# Fitting a nanobody to a bacterial peptidase M15A domain

A leucine sits on a loop of our target, a bacterial peptidase M15A C-terminal domain-containing protein, just ahead of a helix bearing two isoleucines. Our starting nanobody is modelled against this greasy patch.

Target sequence: MITLTEYYMGRDREFPEEFEGANVEHNAKFLLHQVNGLLKSLNIDNVEVRSGWRPRVINEKVGGSSRSYHIVGRAIDIADPLGGLGIILSQNPEKLRAHQLWLEDPQKTKTWVHLDNGIRKDRESRIFLP

Starting nanobody: QVQLVESGGGLVQPGGSLRLSCAASGFTLSDYIVGWFRQDPGKEREFVAALNPIIGRTAYADSVKGRFTISRDNAKNTLYLQMNNPKPEDTAVYYCARIGFLTSLSSGARIDYWGQGTQVTVSS

In silico complex, binder last:
Amino acid sequence: MITLTEYYMGRDREFPEEFEGANVEHNAKFLLHQVNGLLKSLNIDNVEVRSGWRPRVINEKVGGSSRSYHIVGRAIDIADPLGGLGIILSQNPEKLRAHQLWLEDPQKTKTWVHLDNGIRKDRESRIFLP
Amino acid sequence: QVQLVESGGGLVQPGGSLRLSCAASGFTLSDYIVGWFRQDPGKEREFVAALNPIIGRTAYADSVKGRFTISRDNAKNTLYLQMNNPKPEDTAVYYCARIGFLTSLSSGARIDYWGQGTQVTVSS
Repeated sequence: MITLTEYYMGRDREFPEEFEGANVEHNAKFLLHQVNGLLKSLNIDNVEVRSGWRPRVINEKVGGSSRSYHIVGRAIDIADPLGGLGIILSQNPEKLRAHQLWLEDPQKTKTWVHLDNGIRKDRESRIFLP
Repeated sequence: QVQLVESGGGLVQPGGSLRLSCAASGFTLSDYIVGWFRQDPGKEREFVAALNPIIGRTAYADSVKGRFTISRDNAKNTLYLQMNNPKPEDTAVYYCARIGFLTSLSSGARIDYWGQGTQVTVSS
């Protein structure tokens, strides 16, 4: 089960004004409710957060889009060093939909999975291309 | 019925080489993540190497990088671990595994099936 502390990665204390100004706590609580629900539905207990909330300066340093859902606490990257989690998630689009989550194409992320609760045109796969 | 049967263990001298084999049945090896773990008596199993043939990716524990090589033969549905330059600390029971996913090389694995293991002893 992913905690808010794991999601914030200490960045809430490093960038407190942006954290408050972007309403990150509210968004992150909702996101983690959805993500932890998905993981429980797949009987997945233990994962490693690769990237959680990204303040704008951190997002820029890692080459993230200026419109990234990480900036507002609505996206998470979970470690997937061999791509197995990406395969499992791709095979379960109904569970992605039930938890209102989108999966970035695992062929693009490779060693992590990106999940967000952003708004997009509906697709049966619940998989998007960046 | 899924089975994983390891073979090729035994006694090897430091600096020598040994190749472990894992014959898979009940599934097609090229459709799943597969790998090797090892265990000293009284300790937990530790990750050694894995291969995801679907996306062509391998991973190795730091302790074996540059010395061990994971490979496969799809025609024989068999996974291999080539152990070059083994050290006494490589002494362990080696297990073949079908891996559901791996989120951390140290602690984040879900294993679908285990083999029964093969003993490797590196003499001094």

That leucine is target L82, and binder residues I33, N52, R57, A59 and L102 all meet it. Numbering runs sequentially along each chain, without an antibody scheme. Every structure and outcome here is computed, so treat them as plausible predictions that no experiment has checked. Each round tests a substitution against the best design so far, the baseline.

## Round 1: R110→D

Problem: Binder R110, in the CDR3 loop, hydrogen-bonds to the backbone of target L42. How would R110→D change the interaction?

Solution: It is predicted to weaken it greatly. The model can no longer place the nanobody reliably. Aspartate is short, negative and unable to donate that bond, any of which could matter.

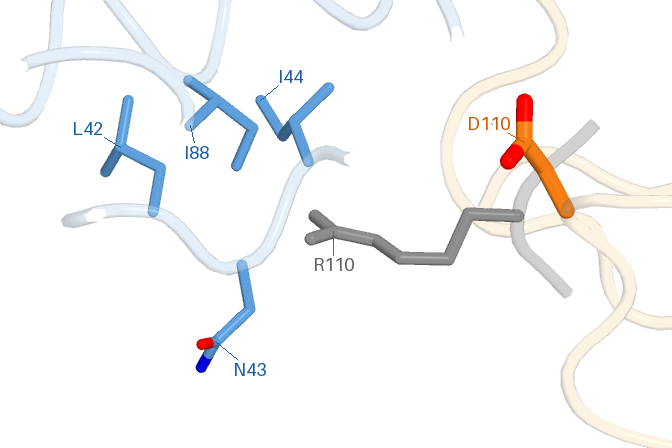
R110→D, with the old side chain in gray, the new one in orange and target L42, N43, I44 and I88 in blue. The close-ups each come from a single predicted structure, whose polar contacts are dashed; the text goes by what most predictions agree on, which may be fewer bonds.

## Round 2: S107→Q

Problem: Consider S107→Q in CDR3, where the serine only grazes target N46. Does it raise, lower or preserve binding?

Solution: It preserves predicted binding. Glutamine also just brushes N46, so its extra length seems to add nothing. Serine stays.

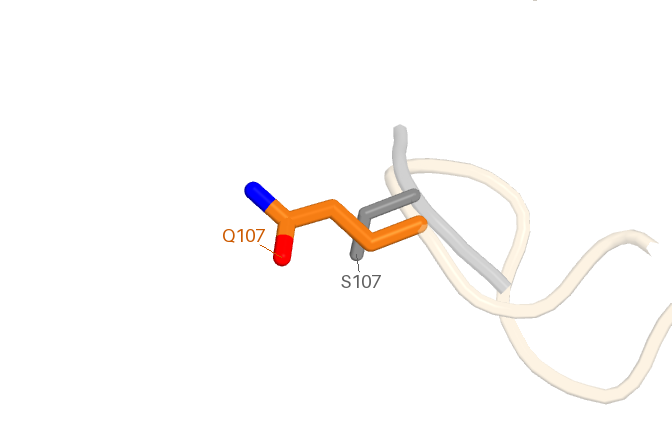
S107→Q, with no target residue near enough to draw.

## Round 3: R110→G

Problem: R110→G removes the side chain that bonds to target L42. Could it give the binder a tighter hold?

Solution: No, the predicted hold is looser, and no dependable binding arrangement emerges. Glycine adds no negative charge, so losing arginine appears costly in itself.

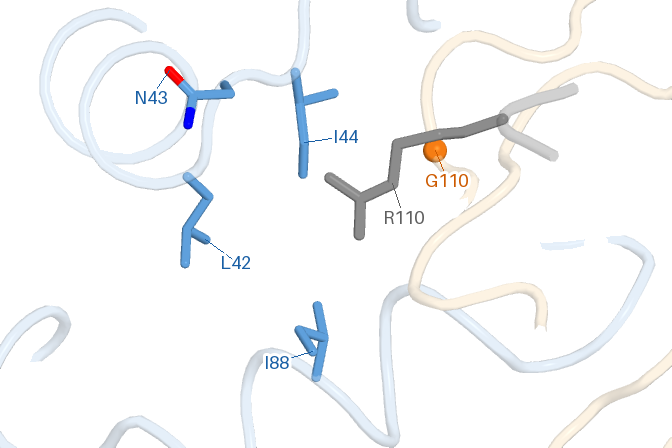
R110→G beside target L42, N43, I44 and I88.

## Round 4: G100→L

Problem: G100 in CDR3 lightly touches target I88. Does G100→L weaken binding?

Solution: No, computed binding looks unaffected, and the baseline stands. Leucine makes the same glancing contact. Binder R110 loses its bond to target L42 here, which suggests that this bond alone does not explain arginine's value.

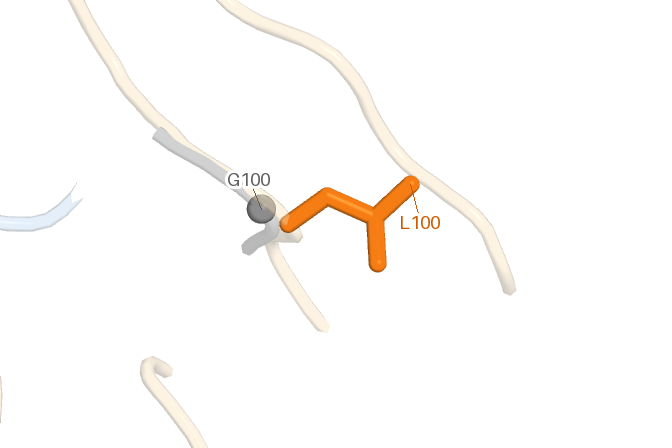
G100→L, with no target residue in drawing range.

## Round 5: A50→V

Problem: A50 in CDR2 just reaches target L82. True or false: A50→V changes binding very little.

Solution: False; predicted binding deteriorates sharply, and the nanobody's placement becomes uncertain. Valine's branched side chain may crowd the space that L82 needs.

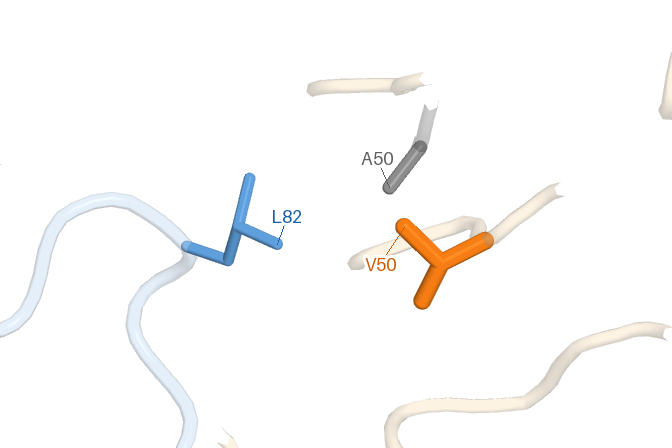
A50→V beside target L82.

## Round 6: F101→G

Problem: F101 in CDR3 rests against target I44 and I88. How would F101→G change the interaction?

Solution: It would weaken it severely, according to the model, which finds no convincing fit. Removing the ring probably leaves this hydrophobic surface uncovered, and glycine may also slacken the loop.

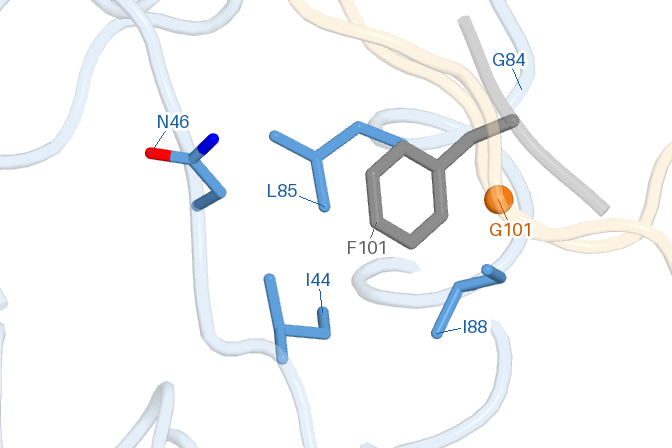
F101→G laid onto the baseline's pose, with target I44, N46, G84, L85 and I88.

## Round 7: T103→V

Problem: Consider T103→V in CDR3, where threonine packs against target V47. Does it raise, lower or preserve binding?

Solution: It raises predicted binding substantially and becomes the new baseline. Valine contacts target N46 and E48 as well as V47. Trading a hydroxyl for a methyl keeps the shape while probably making the side chain easier to bury.

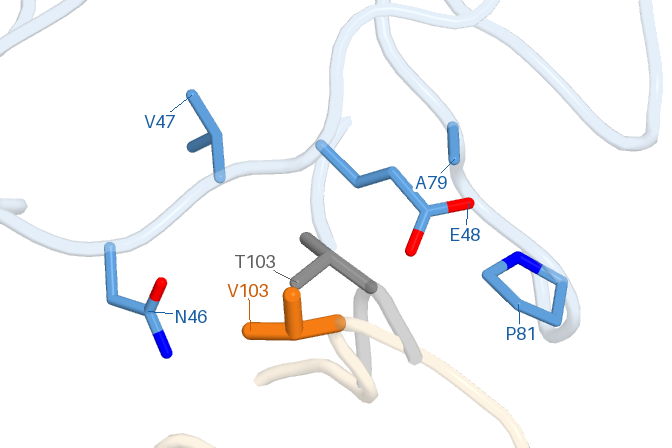
T103→V among target N46, V47, E48, A79 and P81.

## Round 8: A109→G

Problem: A109 in CDR3 has no lasting contact with the target. Could A109→G tighten the hold?

Solution: Yes, the modelled hold is tighter, and the substitution is kept. Glycine makes no lasting contact either, but the interface shifts. Binder I33 gains target I87, while framework F47 and CDR2's A50 close in on target L82. Binder R57 releases target K110, and binder A59 leaves L82. A more flexible backbone may let the nanobody settle differently.

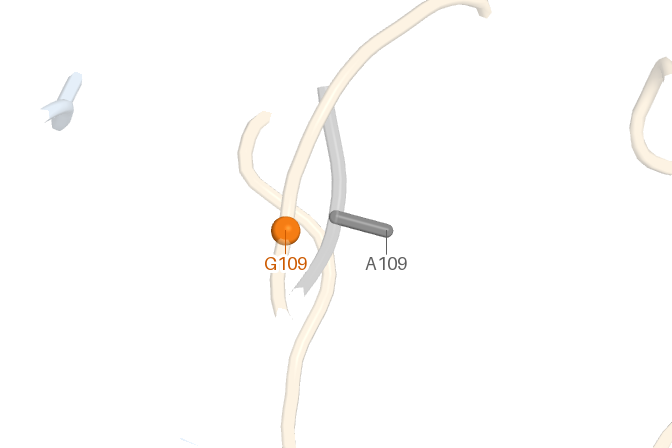
A109→G, with no target residue close enough to show.

## Round 9: R110→D

Problem: In this baseline, binder R110 hydrogen-bonds to the backbones of target L42 and N43. Does R110→D weaken binding in this setting?

Solution: Yes, predicted binding falls steeply, again without a reliable placement. Backbone carbonyls at a helix end tend to welcome a positive donor, which may be why aspartate fares poorly in both settings.

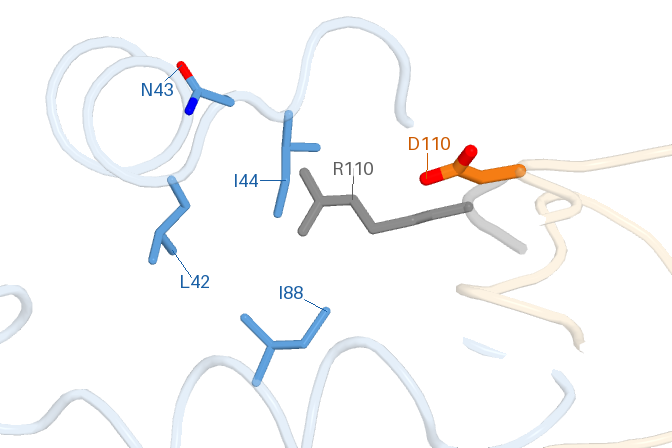
R110→D near target L42, N43, I44 and I88.

## Round 10: G108→L

Problem: G108 in CDR3 makes no consistent target contact. True or false: G108→L changes binding very little.

Solution: False; predicted binding improves, and leucine joins the baseline. It finds no steady partner, and binder L105 loses its contact with target L82, so the contacts do not explain the gain.

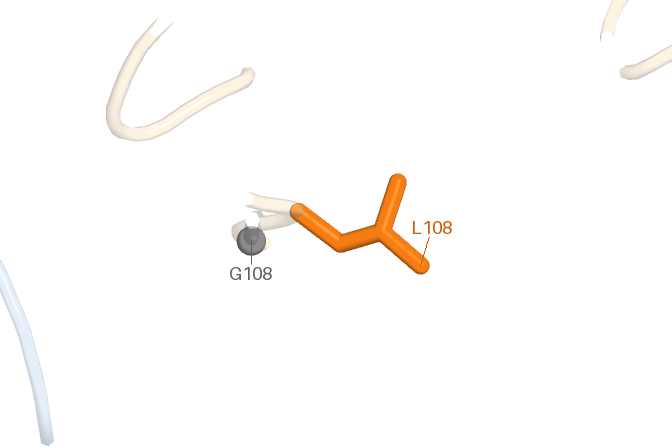
G108→L, with no target residue near enough to appear.

## Round 11: I54→L

Problem: I54 in CDR2 leans on target I87, and its backbone hydrogen-bonds to target Q107. How would I54→L change the interaction?

Solution: The prediction is that it likely wouldn't. Both contacts survive, as seems reasonable for a similarly sized hydrophobe on the same backbone. Isoleucine stays.

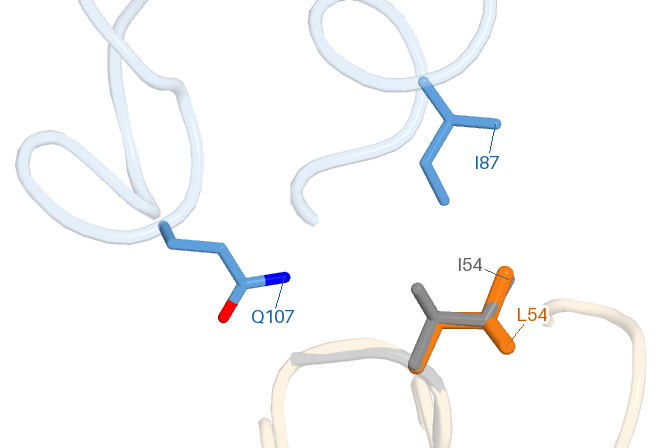
I54→L beside target I87 and Q107.

## Round 12: I99→M

Problem: Consider I99→M in CDR3, where isoleucine presses against target L82. Does it raise, lower or preserve binding?

Solution: It lowers computed binding sharply. Methionine holds no steady contact, binder F47 loses target L82, and binder I33 loses target I87. Binder R57 trades its bond to target P81 for contacts with target L82 and K110. Isoleucine's compact branch may brace the pocket in a way that flexible methionine cannot.

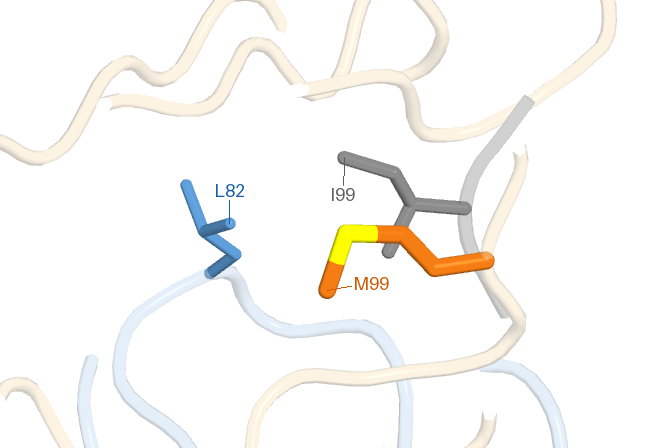
I99→M beside target L82.

## Round 13: F101→K

Problem: Binder F101 now lies against target I44, G84 and L85. Could F101→K give a tighter hold?

Solution: No, the expected hold is far looser, with no trustworthy fit. Lysine would bring a charge into a nonpolar patch. Together with the glycine result, this suggests that the spot needs hydrophobic bulk.

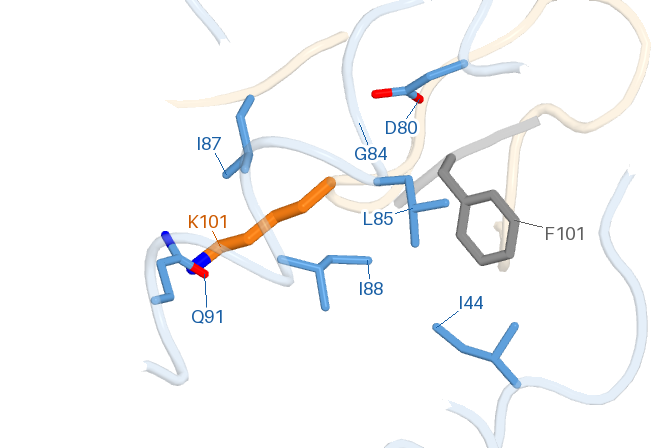
F101→K laid onto the baseline's pose, with target I44, D80, G84, L85, I87, I88 and Q91.

## Round 14: L102→M

Problem: L102 in CDR3 sits against target L82. Does L102→M weaken binding?

Solution: No, predicted binding looks unaffected, so leucine stays. Methionine keeps the L82 contact, and binder L105 regains its own. This side of the pocket seems more forgiving than position 99.

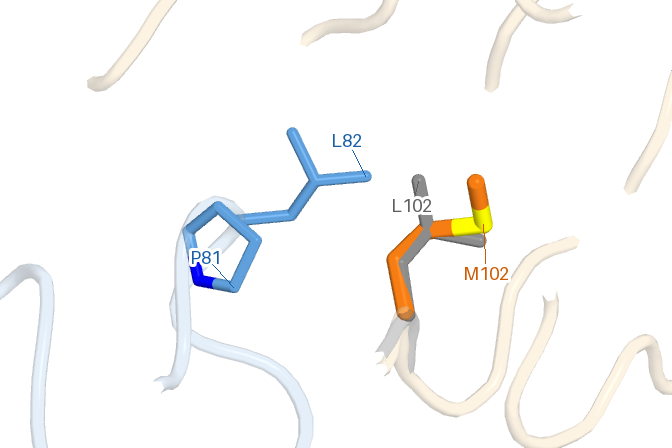
L102→M beside target P81 and L82.

## Round 15: R110→A

Problem: Binder R110 still bonds to the backbones of target L42 and N43. True or false: R110→A changes binding very little.

Solution: False; modelled binding deteriorates. Alanine makes no sustained contact. Like glycine and aspartate, it lacks arginine's reach and positive charge, the likely common cause.

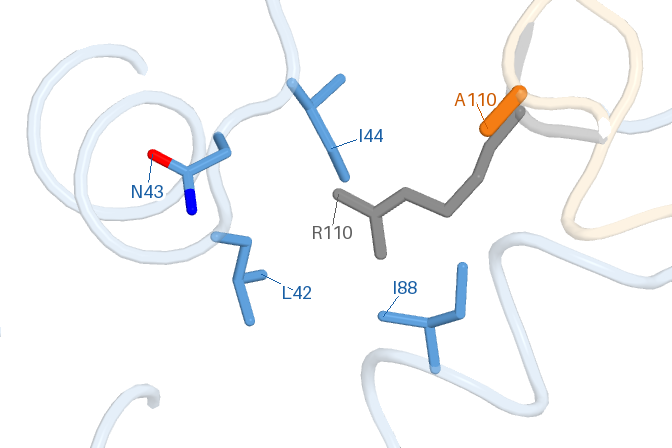
R110→A beside target L42, N43, I44 and I88.

## What this target wants

The best design carries T103→V, A109→G and G108→L. It is predicted to bind far better than the start, with a confidently modelled interface.

Final nanobody: QVQLVESGGGLVQPGGSLRLSCAASGFTLSDYIVGWFRQDPGKEREFVAALNPIIGRTAYADSVKGRFTISRDNAKNTLYLQMNNPKPEDTAVYYCARIGFLVSLSSLGRIDYWGQGTQVTVSS

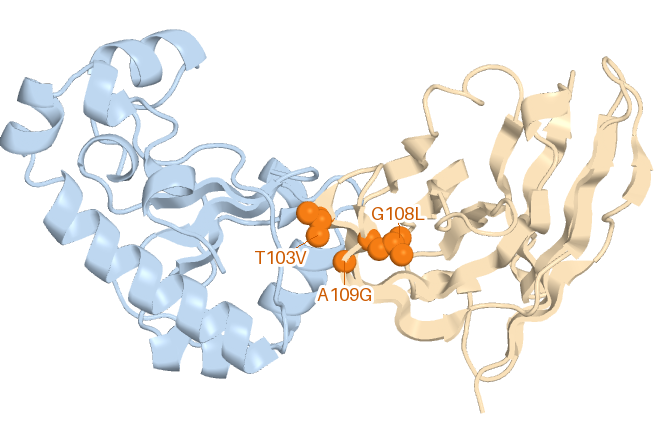
The final complex, with the target in pale blue, the binder in pale orange and the side chains changed by T103→V, G108→L and A109→G as orange spheres.

The predictions favor a snug hydrophobic pocket around target L82, built from binder I33, F47, A50, I99 and L102, with binder N52 bonding to that leucine's backbone. Position 50 does better with small alanine than with valine, and 99 with isoleucine than with methionine. Positions 54 and 102 each tolerate a similar hydrophobe.

Beyond the pocket, they favor a large nonpolar side chain at binder 101 over target I44, G84 and L85, valine at 103 along target N46 to E48, and arginine at 110 facing the backbones of target L42 and N43. Binder L108 and G109 appear to help indirectly. The modelled changes to avoid are crowding or loosening the pocket, stripping or charging position 101, and giving up the arginine at 110, especially for a negative charge.